# Mutating an antibody Fv against steroid delta-isomerase

The target is steroid delta-isomerase from Actinomycetota.

Target sequence (residues written without a prefix): MVASNEDIRTTVQRYLDLVAGGTAAEIVALYAPDAKLEDPVGSDVLVGHDAIRAFYESFEALKKKTNLVTLRTCAGHAAFHFEIVTEAGDMKYRMAPLEVMTFGDDGLITSMRAFWSDQDLVVEA

Starting Fv (heavy chain H: and light chain L:, each numbered sequentially): VH: QVQLVQSGAEVKKPGASVKVSCKASGYTNKFTVNHWVRQAPGQGLEWMGYIRKLRDKIEYNQKFKDRVTMTRDTSTSTVYMELSSLRSEDTAVYYCARSNFLSLLITYWGQGTLVTVSS VL: DVVMTQSPLSLPVTLGQPASISCRSSQSLVSSSGDSWLHWFQQRPGQSPRRLIYKASNRYSGVPDRFSGSGSGTDFTLKISRVEAEDVGVYYCSQTYTSRLTFGGGTKVEIK

Predicted structure:
Amino acid sequence: MVASNEDIRTTVQRYLDLVAGGTAAEIVALYAPDAKLEDPVGSDVLVGHDAIRAFYESFEALKKKTNLVTLRTCAGHAAFHFEIVTEAGDMKYRMAPLEVMTFGDDGLITSMRAFWSDQDLVVEA
Amino acid sequence: QVQLVQSGAEVKKPGASVKVSCKASGYTNKFTVNHWVRQAPGQGLEWMGYIRKLRDKIEYNQKFKDRVTMTRDTSTSTVYMELSSLRSEDTAVYYCARSNFLSLLITYWGQGTLVTVSS
Amino acid sequence: DVVMTQSPLSLPVTLGQPASISCRSSQSLVSSSGDSWLHWFQQRPGQSPRRLIYKASNRYSGVPDRFSGSGSGTDFTLKISRVEAEDVGVYYCSQTYTSRLTFGGGTKVEIK
């Protein structure tokens, strides 16, 4: 059976909360063991927990805040827009990517694709 | 896991140039930053600069700005550091290192490349 | 550039005894969120540096709990509660508060 829209909405919010304040291990636990990650689209596709964990580990030291702007769910998919503000040292960075996720029957993320390009990253003072 | 593998040791005369390579195995993304850090014999670590994939940013330590060039070959996952007008005090182990650009916190270090500058 | 000053330069210690290493920065390393962007690296003899502590006090995975970091702002300390033979090497503090990384001069820990 396809994951319900309600379960998907809960998972997307959980995902954003973990991106902001969770560990890479916690984030990876939302993904299926053979899940695919492409961030941004056009990059090498990361497959499986080891590669996906390494991706999120690279951001663990950063102070991050996330804010869900828009979410749509249907047919085991989520498409959403969120804001992320990241602080490191005396620098702040803002981006508002679009992401699309697919979900398995068990509610785990089977794919994630993020849409953004270099000009979408804003350096703030 | 990410591994950084550097080119082999070099012996150079004063006034020459050296180009050290660093090849990454494992994933690379737009947030990847490659640093170069050198260490003269018996001395501490000295940051030389970085090259960043996002917006193709390069930042040099001002000490080396006029003599160092950093480049990237994305097709081979390899970065290069070229140091020109070598002097005997440039004798050092040259490390490549990798961080996320947002934090600049170095996570991975290469094995080092000894460059010896002698007459 | 931010100047990082370590003391002592050389630290002979007896096995099983504590060691304490000081690092001072020429400016505050505290970001608006309250984090101090000061990190510690260990370099064993003949090896590349390896990560130890980030943001003053956070141990990386695989780092023994005998290592601890403390301090904020401009004054930071790395402590080894009980020195073991494998802890011999040079310890460096480093800042990433600015876009131009700097390292302390290093502290050489030796068994006496």
């Amino acid at each position: 059976m396809v994951a319900s829209n309600e379960d998907i909405r809960t998972t997307v919010q959980r995902y954003l909360d973990l991106v902001a304040g969770g560990t890479a291990a916690e984030i990876v636990a939302l993904y299926a063991p053979d899940a695919k990650l492409e961030d941004p689209v056009g990059s090498d596709v990361l497959v499986g927990h080891d590669a996906i964990r390494a991706f999120y580990e690279s951001f663990e030291a950063l102070k991050k805040k996330t804010n869900l702007v828009t979410l749509r769910t249907c047919a085991g998919h989520a498409a959403f827009h969120f804001e992320i503000v990241t602080e490191a040292g005396d620098m702040k960075y803002r981006m508002a990517p679009l992401e699309v996720m697919t979900f398995g029957d068990d509610g785990l993320i089977t794919s994630m694709r993020a849409f953004w390009s270099d000009q979408d990253l804003v350096v703030e003072a | 896991q990410v591994q950084l593998v550097q080119s082999g040791a070099e012996v150079k005369k004063p006034g020459a140039s050296v180009k050290v390579s660093c090849k990454a195995s494992g994933y690379t993304n737009k947030f990847t930053v490659n640093h170069w850090v050198r260490q003269a014999p018996g001395q501490g670590l000295e940051w030389m600069g970085y090259i960043r994939k996002l917006r193709d940013k390069i930042e040099y330590n001002q000490k080396f700005k006029d003599r160092v060039t950093m480049t990237r070959d994305t097709s081979t996952s390899t970065v290069y550091m070229e140091l020109s007008s070598l002097r005997s005090e440039d004798t050092a182990v040259y490390y490549c290192a990798r961080s996320n650009f947002l934090s600049l916190l170095i996570t991975y270090w290469g094995q080092g490349t000894l460059v010896t500058v002698s007459s | 550039d931010v100047v990082m000053t370590q003391s002592p330069l050389s630290l002979p210690v007896t096995l099983g005894q504590p060691a304490s290493i000081s690092c001072r920065s020429s400016q505050s390393l505290v970001s608006s969120s309250g984090d101090s962007w000061l990190h510690w690296f260990q370099q064993r003899p003949g090896q590349s540096p390896r990560r130890l502590i980030y943001k003053a006090s956070n141990r990386y995975s695989g780092v023994p709990d005998r290592f601890s970091g403390s301090g904020s702002g401009t004054d930071f300390t790395l402590k080894i509660s009980r020195v073991e033979a494998e802890d011999v090497g040079v310890y460096y503090c480093s800042q990433t508060y600015t876009s131009r990384l700097t390292f302390g001069g290093g502290t050489k820990v030796e068994i006496k």

All structures here are computed, and every verdict on binding is a prediction from those models rather than a measurement.

## Design 1: H:L54N

Swapping in H:L54N is predicted to leave the Fv a much weaker binder. In CDR-H2, H:L54 rests against the target's W116 and D118, while asparagine finds no stable contact. The H:K30 salt bridge and the H:R55 hydrogen bonds to D118 disappear too. The leucine probably supplies a nonpolar surface for the tryptophan and steadies the polar contacts nearby. The starting Fv remains the current lead.

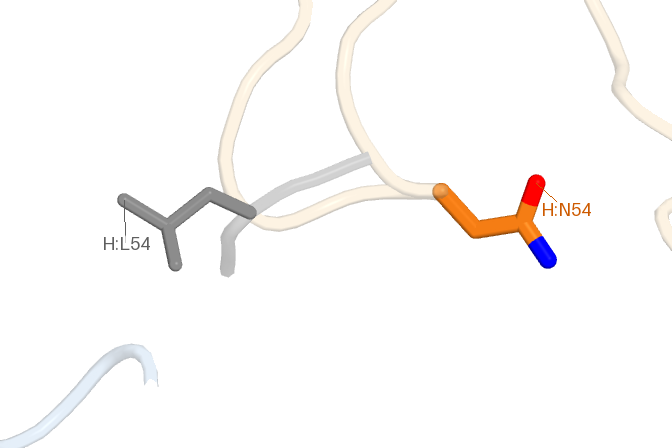
H:L54N, with the old binder overlaid on the new pose, the old side chain gray and the new one orange; target residues, blue in these close-ups, are too distant to be drawn here. These views use one predicted model apiece and draw its polar contacts as dashes; the text goes by what most predictions agree on, which may be fewer bonds.

## Design 2: H:F31W

H:F31W: a better binder, by prediction. The CDR-H1 phenylalanine already touches F59 and W116. Tryptophan keeps both and extends to M95 and L121, so its larger ring system seems to cover more of this hydrophobic patch. This design becomes the current lead.

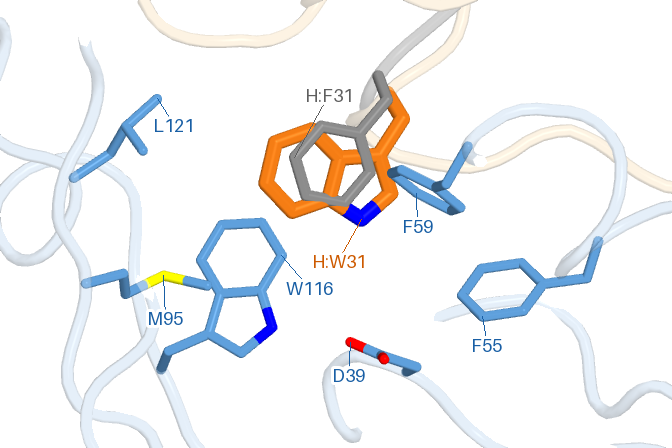
H:F31W with target residues F55, F59, M95, W116 and L121.

## Design 3: H:Y27M, H:W31I and H:F101I

H:Y27M, H:W31I and H:F101I together vs. the current lead: predicted to be far weaker. In CDR-H1, H:M27 keeps the tyrosine's contact with L46 and adds D44, but H:I31 no longer reaches M95 or L121. In CDR-H3, H:I101 only grazes Y93, where phenylalanine lay against Y93 and L121. H:L54 also loses W116.

Shrinking the aromatic side chains at H:31 and H:101 plausibly leaves hydrophobic surface uncovered, though this design cannot assign the loss to any one mutation. None is kept.

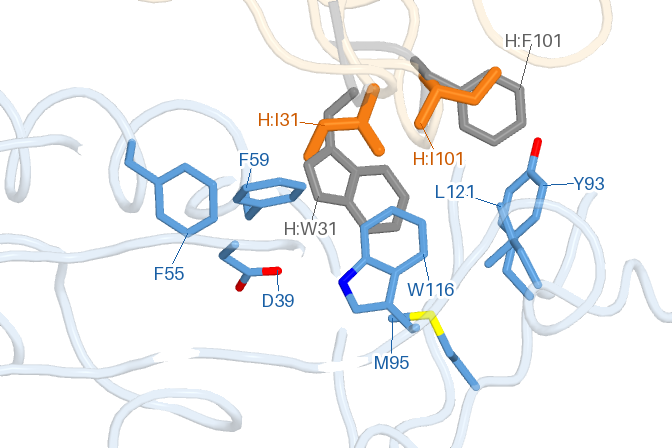
H:W31I and H:F101I with target residues including F59, Y93, M95, W116 and L121.

## Design 4: H:K30T, H:R55N and H:L105I

Swapping in H:K30T, H:R55N and H:L105I is expected to make a stronger binder. H:T30 gives up the lysine's salt bridge to D118, stays against P40 and W116, and hydrogen bonds to the D39 backbone. H:N55 hydrogen bonds to D118 but drops the arginine's backbone-mediated bonds with D118 and L121. In CDR-H3, H:I105 brushes A61 just as leucine did.

Elsewhere, H:Y27 trades L46 for D50 and A51, and H:N29 meets F55. Shorter polar side chains may let CDR-H1 settle more comfortably, but the credit belongs to the set. All three mutations enter the current lead.

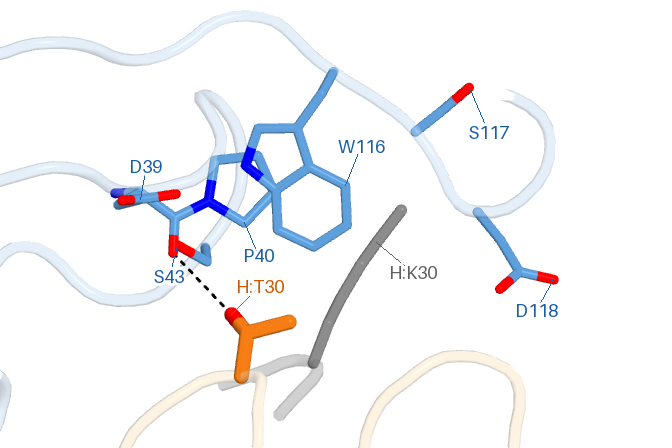
H:K30T with target residues including D39, P40, W116 and D118.

## Design 5: H:W31F

H:W31F: essentially no change in predicted binding. Going back to phenylalanine keeps F59 and W116, gives up M95 and L121, and also separates H:L102 from T86. The contacts don't explain why this costs so little when tryptophan helped in design 2. Its advantage may depend on the surrounding residues, which have since changed. H:W31 stays.

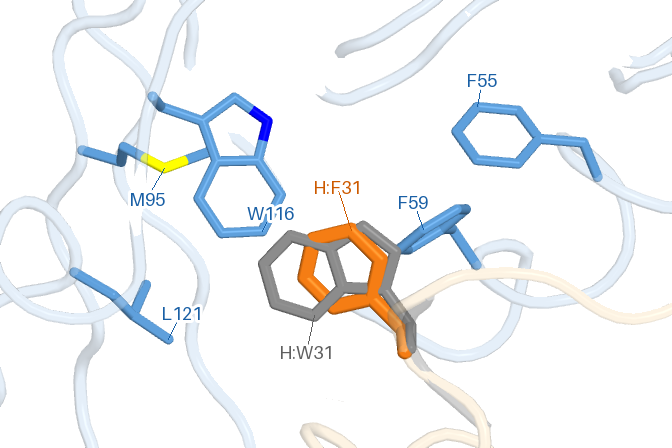
H:W31F with target residues F55, F59, M95, W116 and L121.

## Design 6: L:K55L

L:K55L vs. the current lead: about equivalent in the prediction. The CDR-L2 lysine lies against A61 and hydrogen bonds to its backbone. Leucine preserves only the nonpolar contact. That hydrogen bond apparently adds little, perhaps because water can satisfy the backbone just as well. The current lead keeps L:K55.

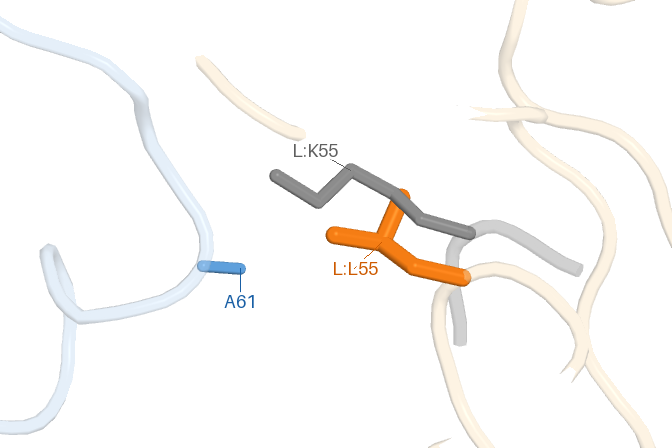
L:K55L beside target residue A61.

## Design 7: L:S31M

Swapping in L:S31M is predicted to weaken binding sharply. The small CDR-L1 serine sits against G89. Methionine touches E87 as well, but the neighboring L:S32 and L:S33 both lose their hydrogen bonds to E87. The likely problem is bulk: a long side chain may keep the two loops from approaching closely enough to make those bonds. The mutation is dropped.

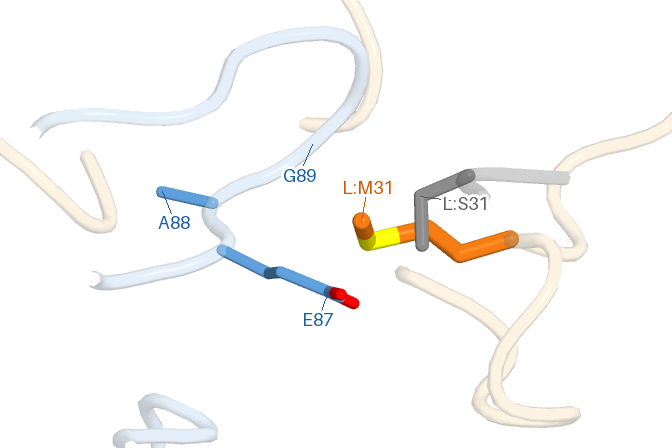
L:S31M with target residues E87, A88 and G89.

## Design 8: L:Y97F

L:Y97F: no real change in modeled binding. Either ring at this CDR-L3 position lies against G89 and D90, and the hydrogen bond to D90 survives because it runs from backbone to backbone. The tyrosine hydroxyl therefore looks dispensable. With nothing gained, L:Y97 stays.

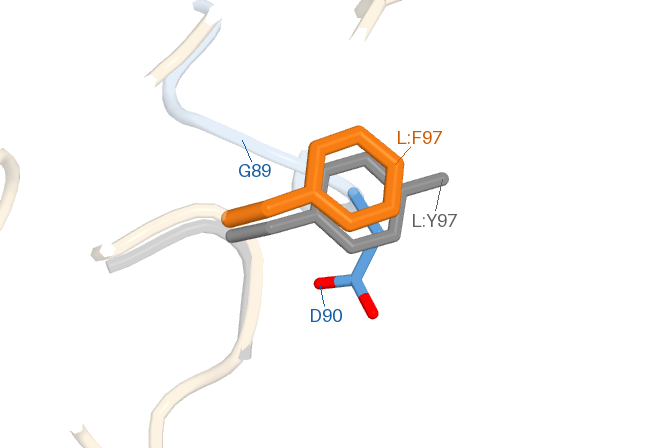
L:Y97F with target residues G89 and D90.

## Design 9: H:W31M

H:W31M vs. the current lead: weaker, as modeled. Methionine retains F59 and W116 but loses M95 and L121, and H:N100 packs less closely on S58. Phenylalanine gave up the same direct contacts in design 5 without a clear penalty, so reach alone cannot explain this. A flat, rigid ring probably fits against F59 and W116 better than a flexible chain does. The current lead keeps its tryptophan.

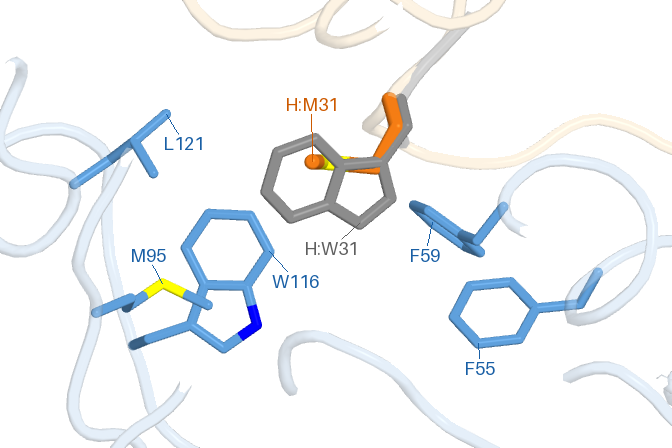
H:W31M with target residues F55, F59, M95, W116 and L121.

## Design 10: H:L102S

Swapping in H:L102S is expected to leave a far weaker binder. This CDR-H3 leucine nestles among F59, L62, T86 and Y93, while serine reaches only L62 and Y93. A small polar side chain presumably leaves a gap in this largely hydrophobic pocket and puts a hydroxyl where it is poorly compensated for losing water. The serine is not carried forward.

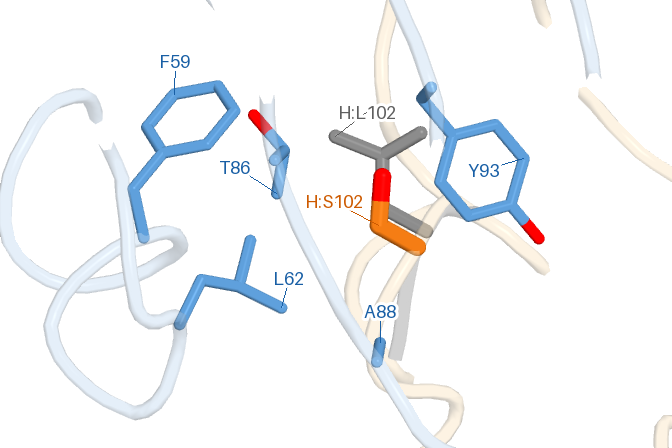
H:L102S with target residues F59, L62, T86, A88 and Y93.

## Design 11: H:L102F

H:L102F: a better binder, according to the prediction. Phenylalanine keeps the leucine's contacts with F59, L62, T86 and Y93, and adds L121. Nearby, H:N100 loses its contact with F59, while H:N55 packs onto D118. Taken with the serine result, this suggests a pocket that rewards hydrophobic volume and has room for a ring beside its own aromatics. H:F102 joins the current lead.

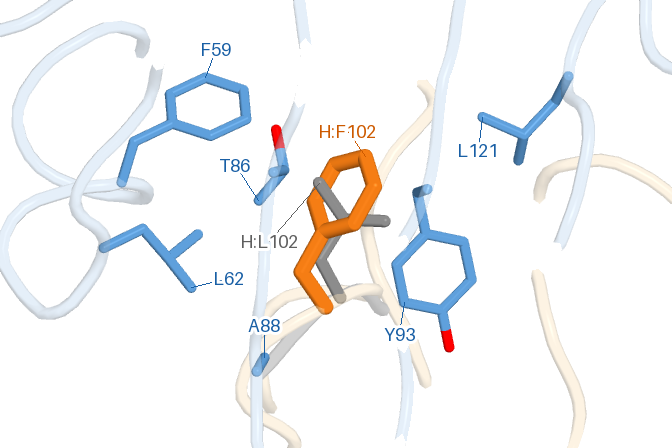
H:L102F with target residues including F59, L62, T86, Y93 and L121.

## Design 12: H:N100M

H:N100M vs. the current lead: predicted to be much weaker. The CDR-H3 asparagine hydrogen bonds to the S58 backbone, whereas methionine can only rest against that residue. H:N29 also loses its hydrogen bond to S58, and H:S103 comes away from L62. This spot seems to need a compact polar group that anchors the loop to the target's helix. H:N100 stays.

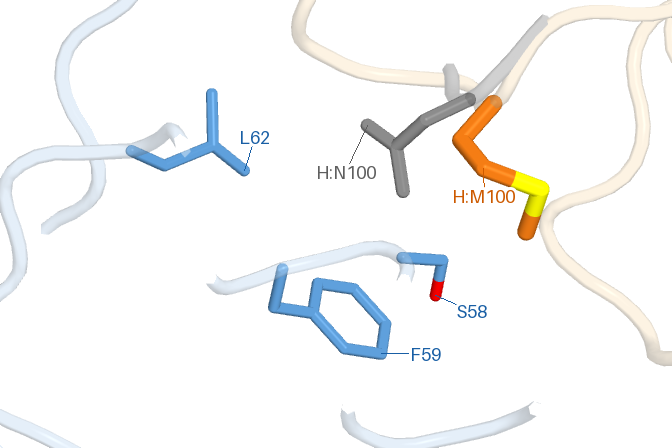
H:N100M with target residues S58, F59 and L62.

## Design 13: H:R52I

Swapping in H:R52I should leave binding about the same, by prediction. The CDR-H2 arginine only skims Y93, and isoleucine makes no lasting target contact. Changing both charge and shape probably matters little because the position contributes so little to begin with. The current lead is unchanged.

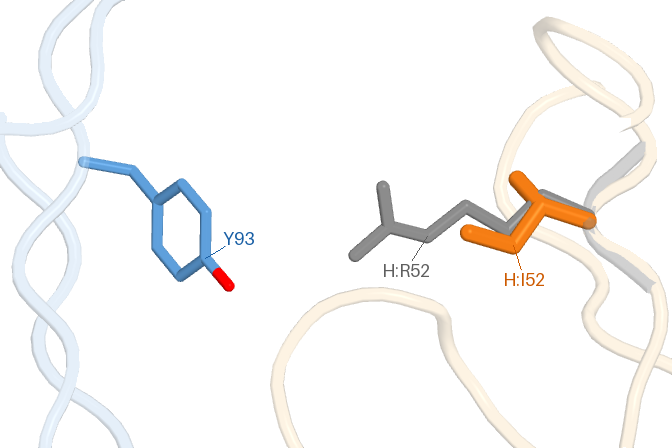
H:R52I near target residue Y93.

## Design 14: H:F101I

H:F101I: a worse binder in the model. Tested alone this time, isoleucine again just grazes Y93, where phenylalanine lay against both Y93 and L121. H:W31 loses L121 as well. The short, branched side chain probably cannot span this surface or support the adjacent packing. That could account for part of the loss in design 3. H:F101 is retained.

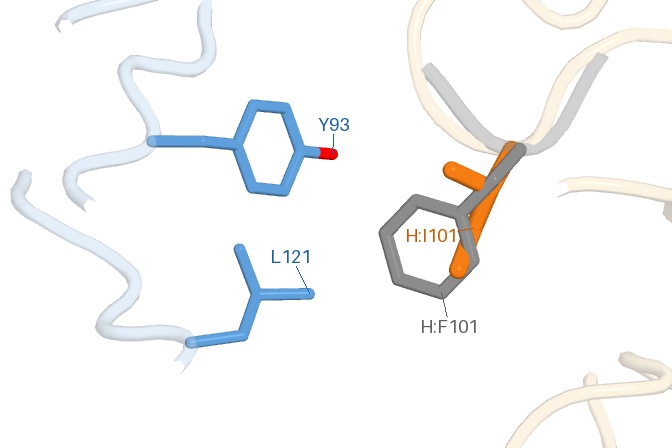
H:F101I with target residues Y93 and L121.

## Design 15: H:L54A

H:L54A vs. the current lead: far weaker in predicted binding. Alanine loses the leucine's contacts with W116 and D118. H:W31 also trades L121 for F55, and H:N29 loses its hydrogen bond to S58. Since the polar asparagine and the small alanine both fare badly, the position appears to need nonpolar character and enough length to reach W116. H:L54 stays.

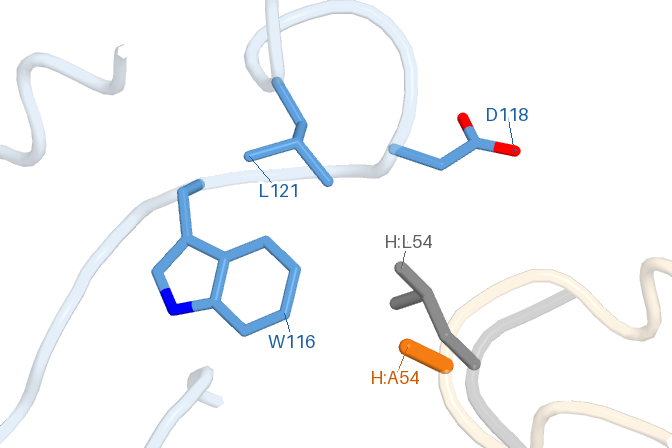
H:L54A with target residues W116, D118 and L121.

## Design 16: L:Y60R

Swapping in L:Y60R is predicted to give an about equally good binder. This framework tyrosine makes only glancing contact with the target's E60. Arginine could in principle pair with that glutamate, but it forms no stable contact, so an opposite charge nearby seems insufficient at the edge of the interface. The mutation is not kept.

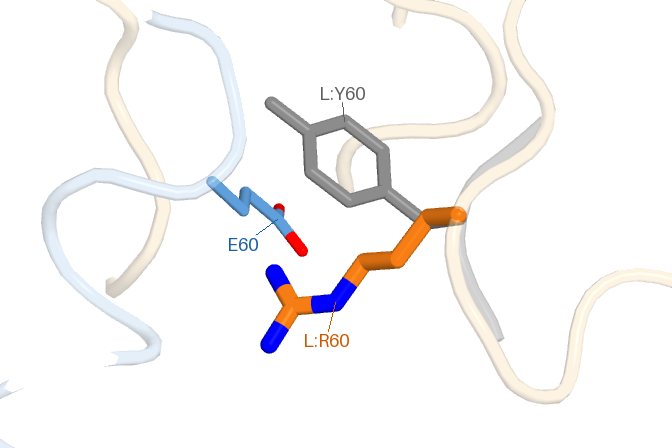
L:Y60R near target residue E60.

## The resulting Fv

The best design overall is design 11, which carries H:K30T, H:F31W, H:R55N, H:L102F and H:L105I with the original light chain. It is predicted to bind far better than the starting Fv, and its interface is modeled with confidence.

Final sequence: VH: QVQLVQSGAEVKKPGASVKVSCKASGYTNTWTVNHWVRQAPGQGLEWMGYIRKLNDKIEYNQKFKDRVTMTRDTSTSTVYMELSSLRSEDTAVYYCARSNFFSLIITYWGQGTLVTVSS VL: DVVMTQSPLSLPVTLGQPASISCRSSQSLVSSSGDSWLHWFQQRPGQSPRRLIYKASNRYSGVPDRFSGSGSGTDFTLKISRVEAEDVGVYYCSQTYTSRLTFGGGTKVEIK

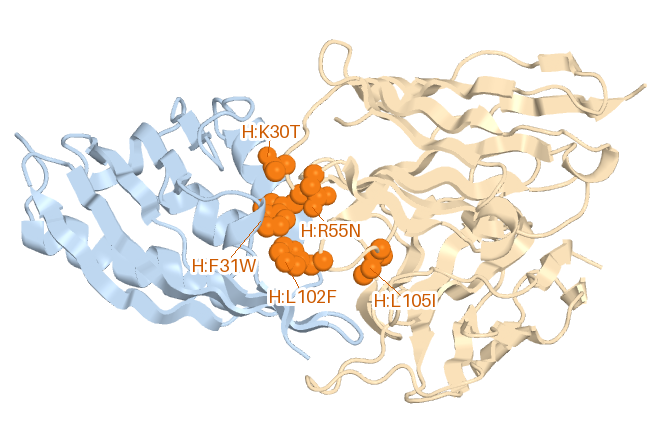
The whole final complex, with the target pale blue, the binder pale orange and the side chains that differ from the start shown as orange spheres.

## What this target wants from a binder

The predictions favor substantial hydrophobic side chains from the heavy chain against F59, L62, Y93, W116 and L121. Phenylalanine is the best residue tried at H:102 and beats isoleucine at H:101. H:31 prefers an aromatic ring, with tryptophan ahead of phenylalanine in one background and level with it in another. H:54 does best as leucine against W116.

Around that core, the models favor compact polar residues: H:N100 bonded to the S58 backbone, and a small L:S31 that lets CDR-L1 hydrogen bond to E87. H:T30 and H:N55 are favored only as part of a set with H:I105, though that result suggests the salt bridge to D118 is not essential. H:52, L:55, L:60 and L:97 each tolerate the substitution tried without a predicted gain.

The changes to avoid, on these predictions, are small or polar residues at H:54 and H:102, replacing the rings at H:31 and H:101 with nonaromatic chains, and putting a long hydrophobic side chain such as methionine at H:100 or L:31.